The target is a nucleotidyltransferase from Alphaproteobacteria, or possibly one domain of that enzyme.

Target sequence: MTLEQDLLRRVRSGPTNASLLYAISAMGLPQGALVAGAVVQAVWNGLQRQPVDAGVKDYDIFYYDPDLSEAAEQKVQAELRALYPYLTLDIRNQARVHLWYEARFGVPCAPIASVLDGIGRFPVACTCVGISGEGEVLAPYGLEALYAGRLAANPACPDPTAFAAKAASYRERWPWLRLEGDQASSSSESQ

Starting binder, a 64-residue minibinder: MTEEEEELLELLKEIIKNFKTKQVLRLFKLLVKAGLPDVATEVSADAAEQKIERGESGSDDDDN

Predicted starting complex, target first:
């Protein structure tokens, strides 16, 4: 079984994940995908022999629509939230991210060209993963670091200061995760 | 879930075998409005699993 097949199996074994993937596909969200948190936690929880959804607070959903209006994004958000009033959903049109990112995070974000591009900009490189509503794995940097528990800063993330806090938060929940820069040498450059 | 909700879920899984994606979403929405969000989640998860088993991709509107 490939890492991609194993990822799909782990994520889909959670009923909420399977349900969200179905809704993403059924709504026809352009490039729609379940990304990062819920996908990553399914792997790390499973490797730690915990339920797939243990401790999952938020579900992040990306799509890419050239209609940049806030009203269009709000309509997608309202439709998904009506299906899942009991979940916390963060639903973002990747085409709009650069319009609000600096106000929220204090640094500029270059325009994002696709859902795959947006997935590639998370602060921790191994968390740059998603699954489309059609079951396609979106992993611009592969899955090896995710499964090995290797946490490395992502140079493509617009905010270079976000890595440390995110990595620390992950290690509190999964203590076996390792910082790529924990090595005593400058070998962190090989990441 | 209650025993009644579990029985309802099993009946719905059988009924939705021939539902199109839009019909499943309509059922999902009705179940949520009826105060049965756990049933709604499991019904749509089952629809997703059945779609994978049949090799279907996307919604009924999602032509290749």
């Amino acid at each position: 079984m490939t890492l991609e097949q194993d990822l799909l199996r782990r994520v889909r074994s959670g009923p909420t994940n399977a349900s969200l993937l179905y809704a993403i596909s059924a709504m026809g969200l352009p490039q729609g995908a379940l990304v990062a948190g819920a996908v990553v936690q399914a792997v790390w929880n499973g490797l730690q022999r915990q339920p797939v959804d243990a401790g999952v607070k938020d579900y992040d959903i990306f799509y890419y629509d050239p209609d940049l209006s806030e009203a269009a994004e709000q309509k997608v958000q309202a439709e998904l939230r009506a299906l899942y009033p009991y979940l916390t959903l963060d639903i973002r049109n990747q085409a709009r991210v650069h319009l609000w990112y600096e106000a929220r995070f204090g640094v500029p974000c270059a325009p994002i060209a696709s859902v795959l591009d947006g997935i590639g900009r998370f602060p921790v490189a191994c968390t740059c993963v998603g699954i489309s509503g059609e079951g396609e794995v979106l992993a611009p940097y592969g899955l090896e670091a995710l499964y090995a528990g290797r946490l490395a800063a992502n140079p493509a993330c617009p905010d270079p200061t976000a890595f440390a806090a995110k990595a620390a938060s992950y290690r509190e929940r999964w203590p076996w995760l390792r910082l790529e820069g924990d090595q005593a040498s400058s070998s962190s450059e090989s990441q | 879930m209650t025993e009644e909700e579990e029985e309802l879920l099993e009946l719905l899984k059988e009924i939705i075998k021939n539902f199109k994606t839009k019909q499943v979403l309509r059922l999902f929405k009705l179940l949520v409005k009826a105060g049965l969000p756990d049933v709604a989640t499991e019904v749509s998860a089952d629809a997703a699993e059945q779609k994978i088993e049949r090799g279907e991709s996307g919604s009924d509107d999602d032509d290749n």

The site centres on a helical stretch of the target that presents Pro15, Ser19, Tyr22, Ser25 and Ala26, with Arg12 nearby and an adjoining, largely nonpolar patch running from Leu83 to Tyr86. The binder meets this surface mainly with its second and third helices. All structures and effects on binding described here are computed, and none is measured. Each mutant is made from the best design so far, the incumbent, and compared with it.

Following the mutation of lysine 51 to asparagine, in the binder's third helix, predicted binding is essentially unaltered. The lysine lies against the target's Tyr22 and hydrogen-bonds to its Ser25, whereas the shorter asparagine only grazes Tyr22. This hydrogen bond appears dispensable, but giving it up gains nothing, and Lys51 stays.

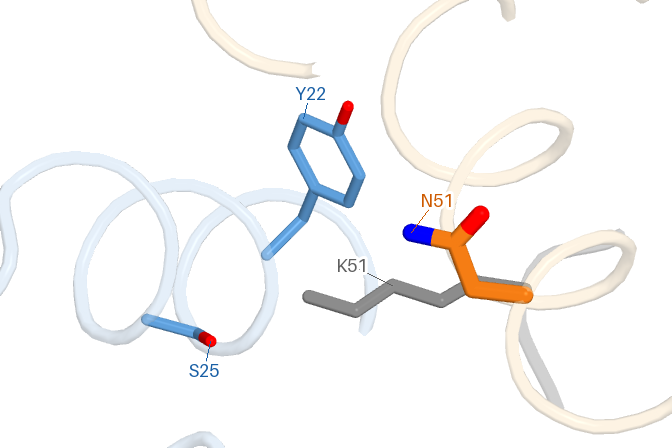
Lysine 51 to asparagine near the target's Tyr22 and Ser25, with the old side chain gray, the new one orange and target residues blue. Dashes in these pictures mark polar contacts in a single prediction; the discussion ignores those that don't recur across predictions.

With threonine 21 to arginine in the second helix and proline 37 to lysine in the third, modelled binding is stronger than for the incumbent. Arg21 keeps the threonine's contacts with the target's Tyr22 and Ala26 and adds a hydrogen bond to Ser25, as suits a side chain with a nonpolar stem and a polar tip. Lys37 rests on the target's Tyr86, as the proline does, and the binder's Leu25 gains contact with the target's Ala23. The new hydrogen bond is a plausible contributor, but the credit cannot be divided between the mutations. Both are carried forward.

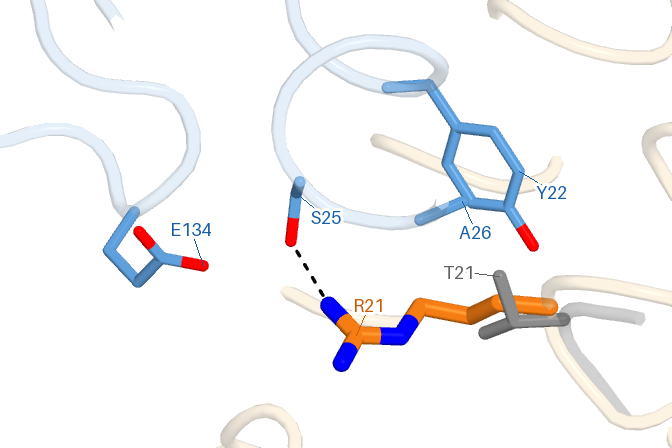
Threonine 21 to arginine, with the target's Tyr22, Ser25, Ala26 and Glu134.

Changing alanine 47 to asparagine together with isoleucine 52 to valine, both in the third helix, would probably compromise binding severely. In the incumbent, Ala47 touches the target's Tyr22 and Ile52 leans on its Arg12. The mutant cannot be placed on the target with confidence, so its contacts are unknown. A polar amide may sit badly against the ring, valine may reach too little of the arginine, and both residues favor helices less than those they replace. Either mutation could be responsible, and neither is kept.

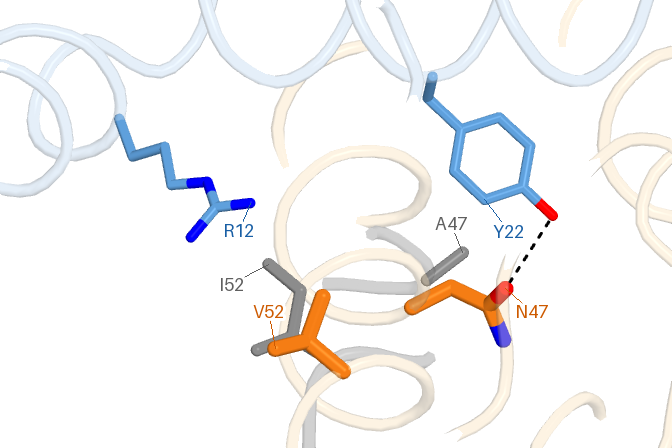
Alanine 47 to asparagine and isoleucine 52 to valine, with the target's Arg12 and Tyr22.

The mutant changing lysine 29 to tryptophan, in the second helix, is predicted to be a worse binder than the incumbent. The lysine lies against the target's Leu83, which might seem a good partner for an aromatic ring, yet no reliable bound arrangement emerges. The rigid indole may be harder to accommodate than a flexible chain, although there are no contacts to confirm this. Lys29 remains.

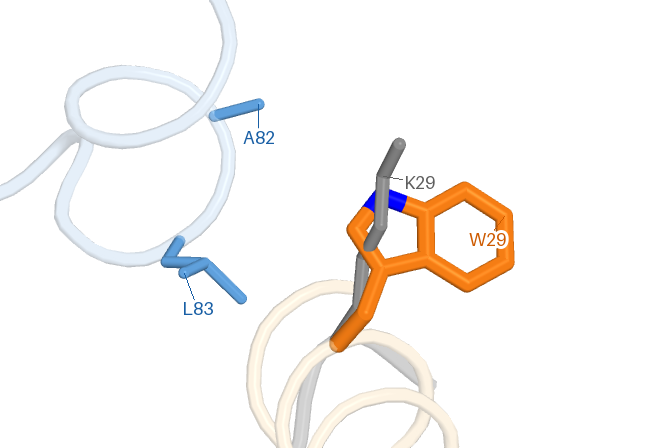
Lysine 29 to tryptophan, laid onto the earlier design's pose beside the target's Ala82 and Leu83.

When glutamate 49 in the third helix changes to asparagine, computed affinity moves upward. The glutamate has no lasting contact with the target, and the asparagine merely brushes the target's Arg12 and Ala18. Such light contacts do not explain the gain, though a shorter, neutral side chain may be easier to accommodate at the edge of the interface. This mutant becomes the incumbent.

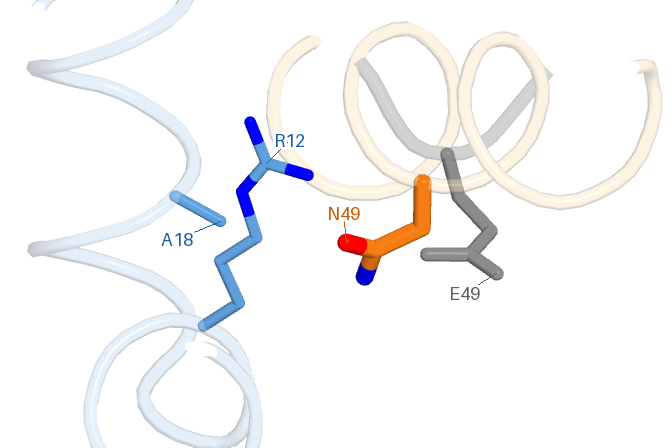
Glutamate 49 to asparagine, with the target's Arg12 and Ala18.

In terms of predicted binding, glycine 58 to serine is neither a gain nor a loss. The glycine, in the loop after the third helix, skims the target's Ser25 and Glu134, while the serine finds no steady partner. Those fleeting contacts seem to contribute little, and the incumbent stands.

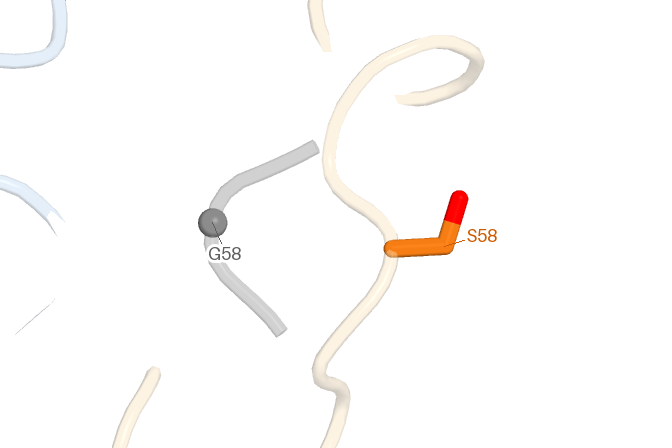
Glycine 58 to serine, with the old binder laid onto the new pose and no target residue close enough to draw.

Following lysine 29 to arginine, modelled binding stays about the same. In the current incumbent, this second-helix lysine only just reaches the target's Ala82 and Leu83. Arginine does likewise and also brushes Glu79, without forming a salt bridge. Taken with the tryptophan mutant, this suggests a peripheral position that accepts flexible, positively charged chains more readily than a bulky ring. The lysine is retained.

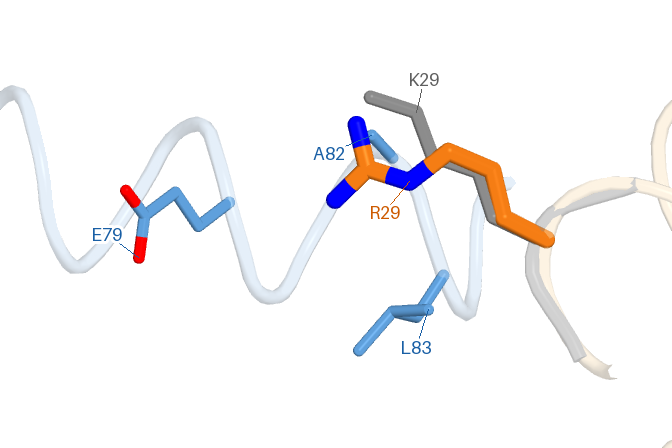
Lysine 29 to arginine, with the target's Glu79, Ala82 and Leu83.

With glutamate 42 changed to aspartate in the third helix, expected binding is about the same as for the incumbent. Glutamate rests against the target's Pro15, and aspartate, one methylene shorter with the same charge, scarcely reaches it. Close packing from this position seems to matter little. The mutation is not adopted.

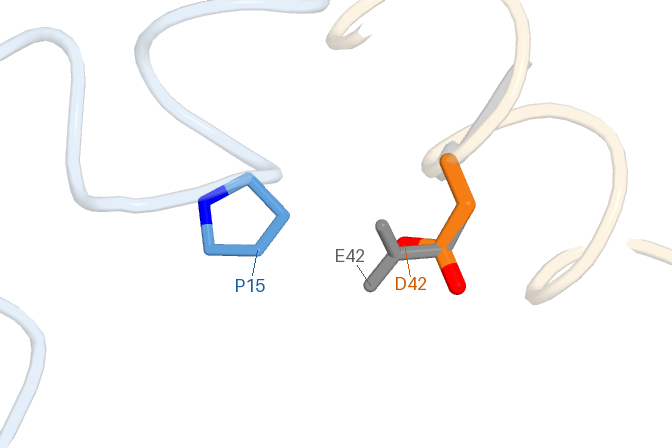
Glutamate 42 to aspartate beside the target's Pro15.

Changing arginine 21 to phenylalanine would probably impair binding greatly. From the second helix, the ring still contacts the target's Tyr22 and Ala26, but it cannot hydrogen-bond to Ser25. The original threonine lacks that bond too, so its loss may be only part of the cost. A rigid, wholly nonpolar ring may also fit poorly beside the serine hydroxyl. Arg21 stays.

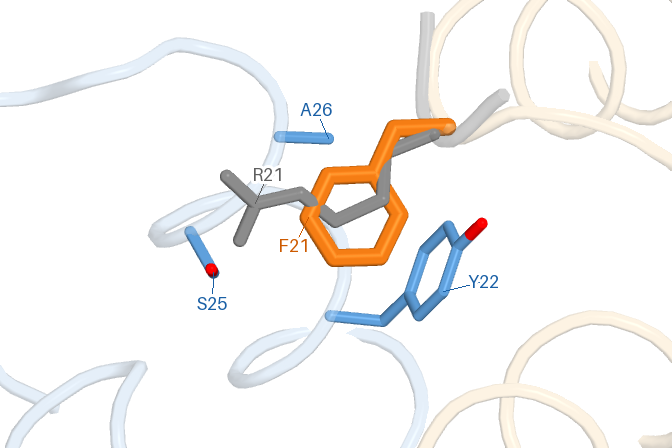
Arginine 21 to phenylalanine, with the target's Tyr22, Ser25 and Ala26.

The mutant changing alanine 45 to histidine, in the third helix, is predicted to be a far worse binder than the incumbent. Alanine sits against the target's Pro15. Histidine keeps that contact, reaches the target's Ala18 and hydrogen-bonds to the backbone of its Arg12, so the contacts alone do not account for the loss. One inference is that the helix approaches the target closely here, and that an imidazole fits only at the cost of crowding or of burying polar atoms. The alanine is kept.

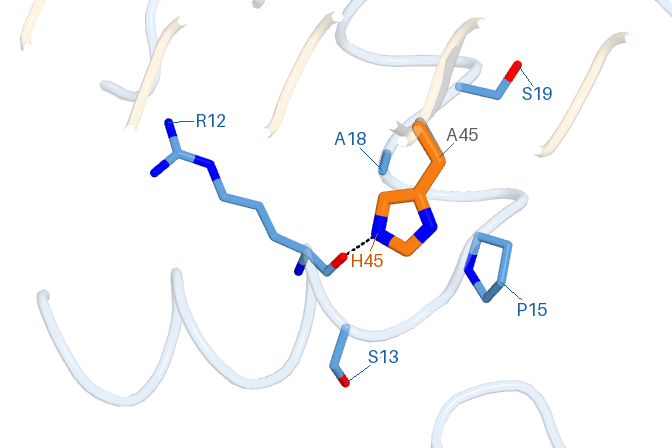
Alanine 45 to histidine, with the target's Arg12, Ser13, Pro15, Ala18 and Ser19.

When alanine 48 changes to phenylalanine, one turn further along the third helix, computed affinity moves sharply upward. Alanine reaches only the target's Tyr22, whereas the phenyl ring lies among its Arg12, Ala18, Leu21 and Tyr22. The ring appears to fill a hollow lined by nonpolar side chains and the arginine's stem. Its neighbors in the binder engage more closely as well: Ala45 now meets the target's Ala18, and Asn49 hydrogen-bonds to both the backbone and the side chain of Arg12. The mutant becomes the incumbent.

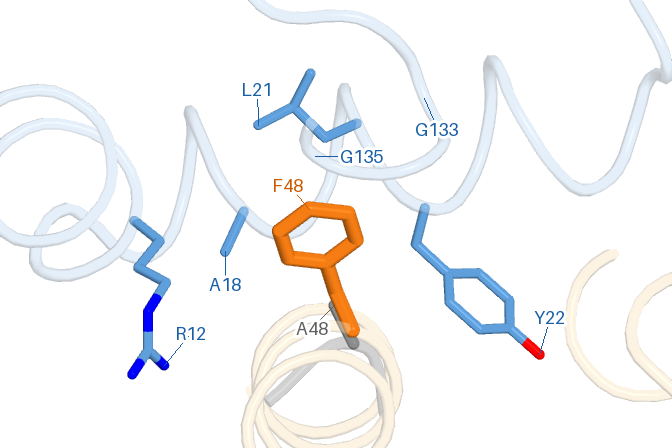
Alanine 48 to phenylalanine, with the target's Arg12, Ala18, Leu21, Tyr22, Gly133 and Gly135.

In terms of modelled binding, serine 44 to methionine in the third helix is neither an advance nor a setback. Both residues contact the target's Ser19 and Tyr22, but methionine gives up the hydrogen bond to Ser19. Elsewhere, the binder's Val32 gains contact with the target's Tyr86, and its Ala45 loses contact with the target's Ala18. The larger nonpolar chain may roughly compensate for the lost bond. Ser44 remains.

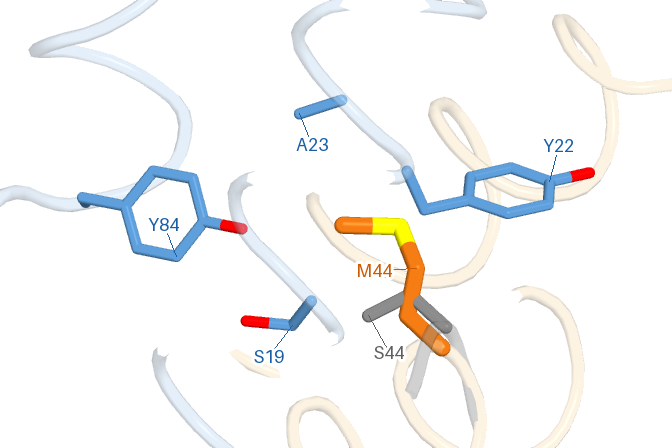
Serine 44 to methionine, with the target's Ser19, Tyr22, Ala23 and Tyr84.

Following glycine 58 to threonine, predicted binding is effectively unchanged. The loop glycine now only grazes the target's Glu134, and threonine, like serine before it, makes no persistent contact. The position seems to lie outside the working interface, and the glycine stays.

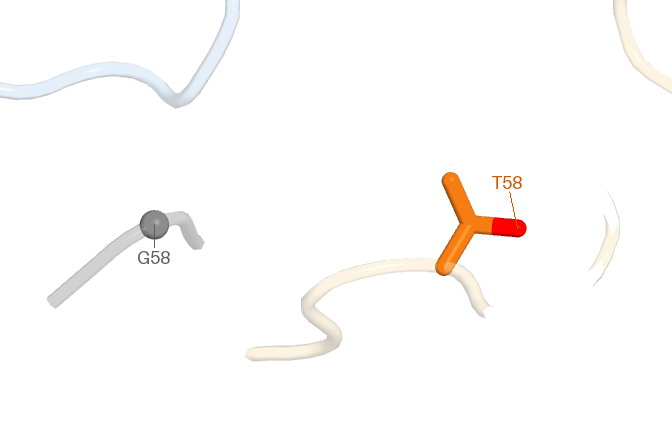
Glycine 58 to threonine, with the old binder laid onto the new pose and no target residue near enough to show.

With phenylalanine 48 changed to valine, expected binding is much weaker than for the incumbent. Valine still touches the target's Ala18 and Tyr22 but falls short of Arg12 and Leu21. The binder's Asn49 also loses its hydrogen bonds to Arg12, and its Ala45 parts from the target's Ala18. Alanine and valine are both nonpolar, so the ring's advantage probably lies in its size and shape, which also seem to support the neighboring contacts. Phe48 is retained.

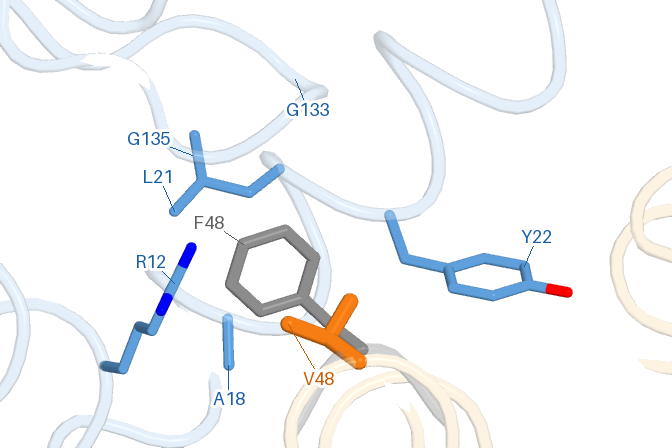
Phenylalanine 48 to valine, with the target's Arg12, Ala18, Leu21, Tyr22, Gly133 and Gly135.

Changing serine 57 to alanine, in the loop after the third helix, would probably leave binding much as it is. The serine has no stable partner, while the alanine settles against the target's Glu134. A methyl group beside a charged residue presumably buries too little nonpolar surface to matter. The incumbent is unchanged.

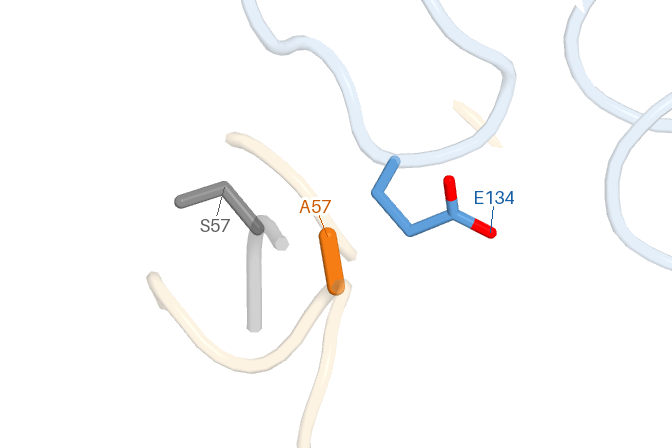
Serine 57 to alanine beside the target's Glu134.

The mutant changing arginine 21 to lysine is predicted to bind about as well as the incumbent. Lysine preserves the packing against the target's Tyr22 and Ala26 and the hydrogen bond to Ser25. The binder's Glu56 also forms a salt bridge with the target's Arg12, without evident benefit. Set against phenylalanine, the result suggests that a long, flexible chain with a charged, hydrogen-bonding tip suits this position, whether arginine or lysine. Arg21 stays.

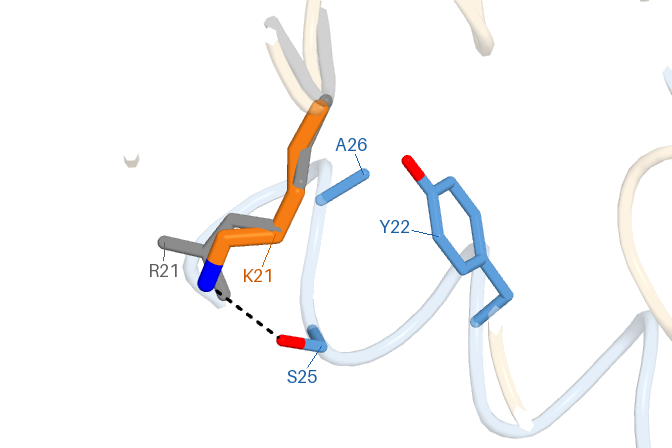
Arginine 21 to lysine, with the target's Tyr22, Ser25 and Ala26.

The best design overall carries threonine 21 to arginine, proline 37 to lysine, alanine 48 to phenylalanine and glutamate 49 to asparagine. It is predicted to bind far better than the starting design, with a confidently modelled interface.

Final binder: MTEEEEELLELLKEIIKNFKRKQVLRLFKLLVKAGLKDVATEVSADAFNQKIERGESGSDDDDN

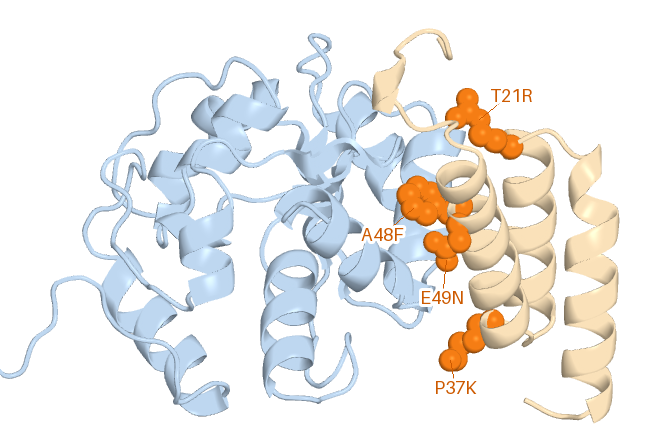
The whole final complex, with the target pale blue, the binder pale orange and the side chains that differ from the start as orange spheres.

Above all, the predictions favor a large aromatic side chain at binder position 48, set among the target's Arg12, Ala18, Leu21 and Tyr22. Beside it they favor asparagine over glutamate at 49, which hydrogen-bonds to Arg12 when the ring is present. The binder's Ile52 packs against the same arginine, and its Glu53 forms a salt bridge with it. At binder position 21 they favor arginine or lysine, lying along the target's Tyr22 and Ala26 and reaching Ser25, and at 45 a small residue against the target's Pro15.

The binder's Val24, Leu25, Phe28 and Val32 supply further nonpolar packing, and its Thr41 hydrogen-bonds to the target's Tyr86, but these positions are untested, and Lys37 is never tested alone. Binder positions 42, 44, 51, 57 and 58 tolerate the substitutions tried, as does 29 with arginine. The predictions disfavor phenylalanine at 21, tryptophan at 29, histidine at 45, alanine or valine at 48, and asparagine at 47 combined with valine at 52. Of the positions where a ring is tried, only 48 rewards it with stronger predicted binding, apparently because the target has a hollow there to receive it.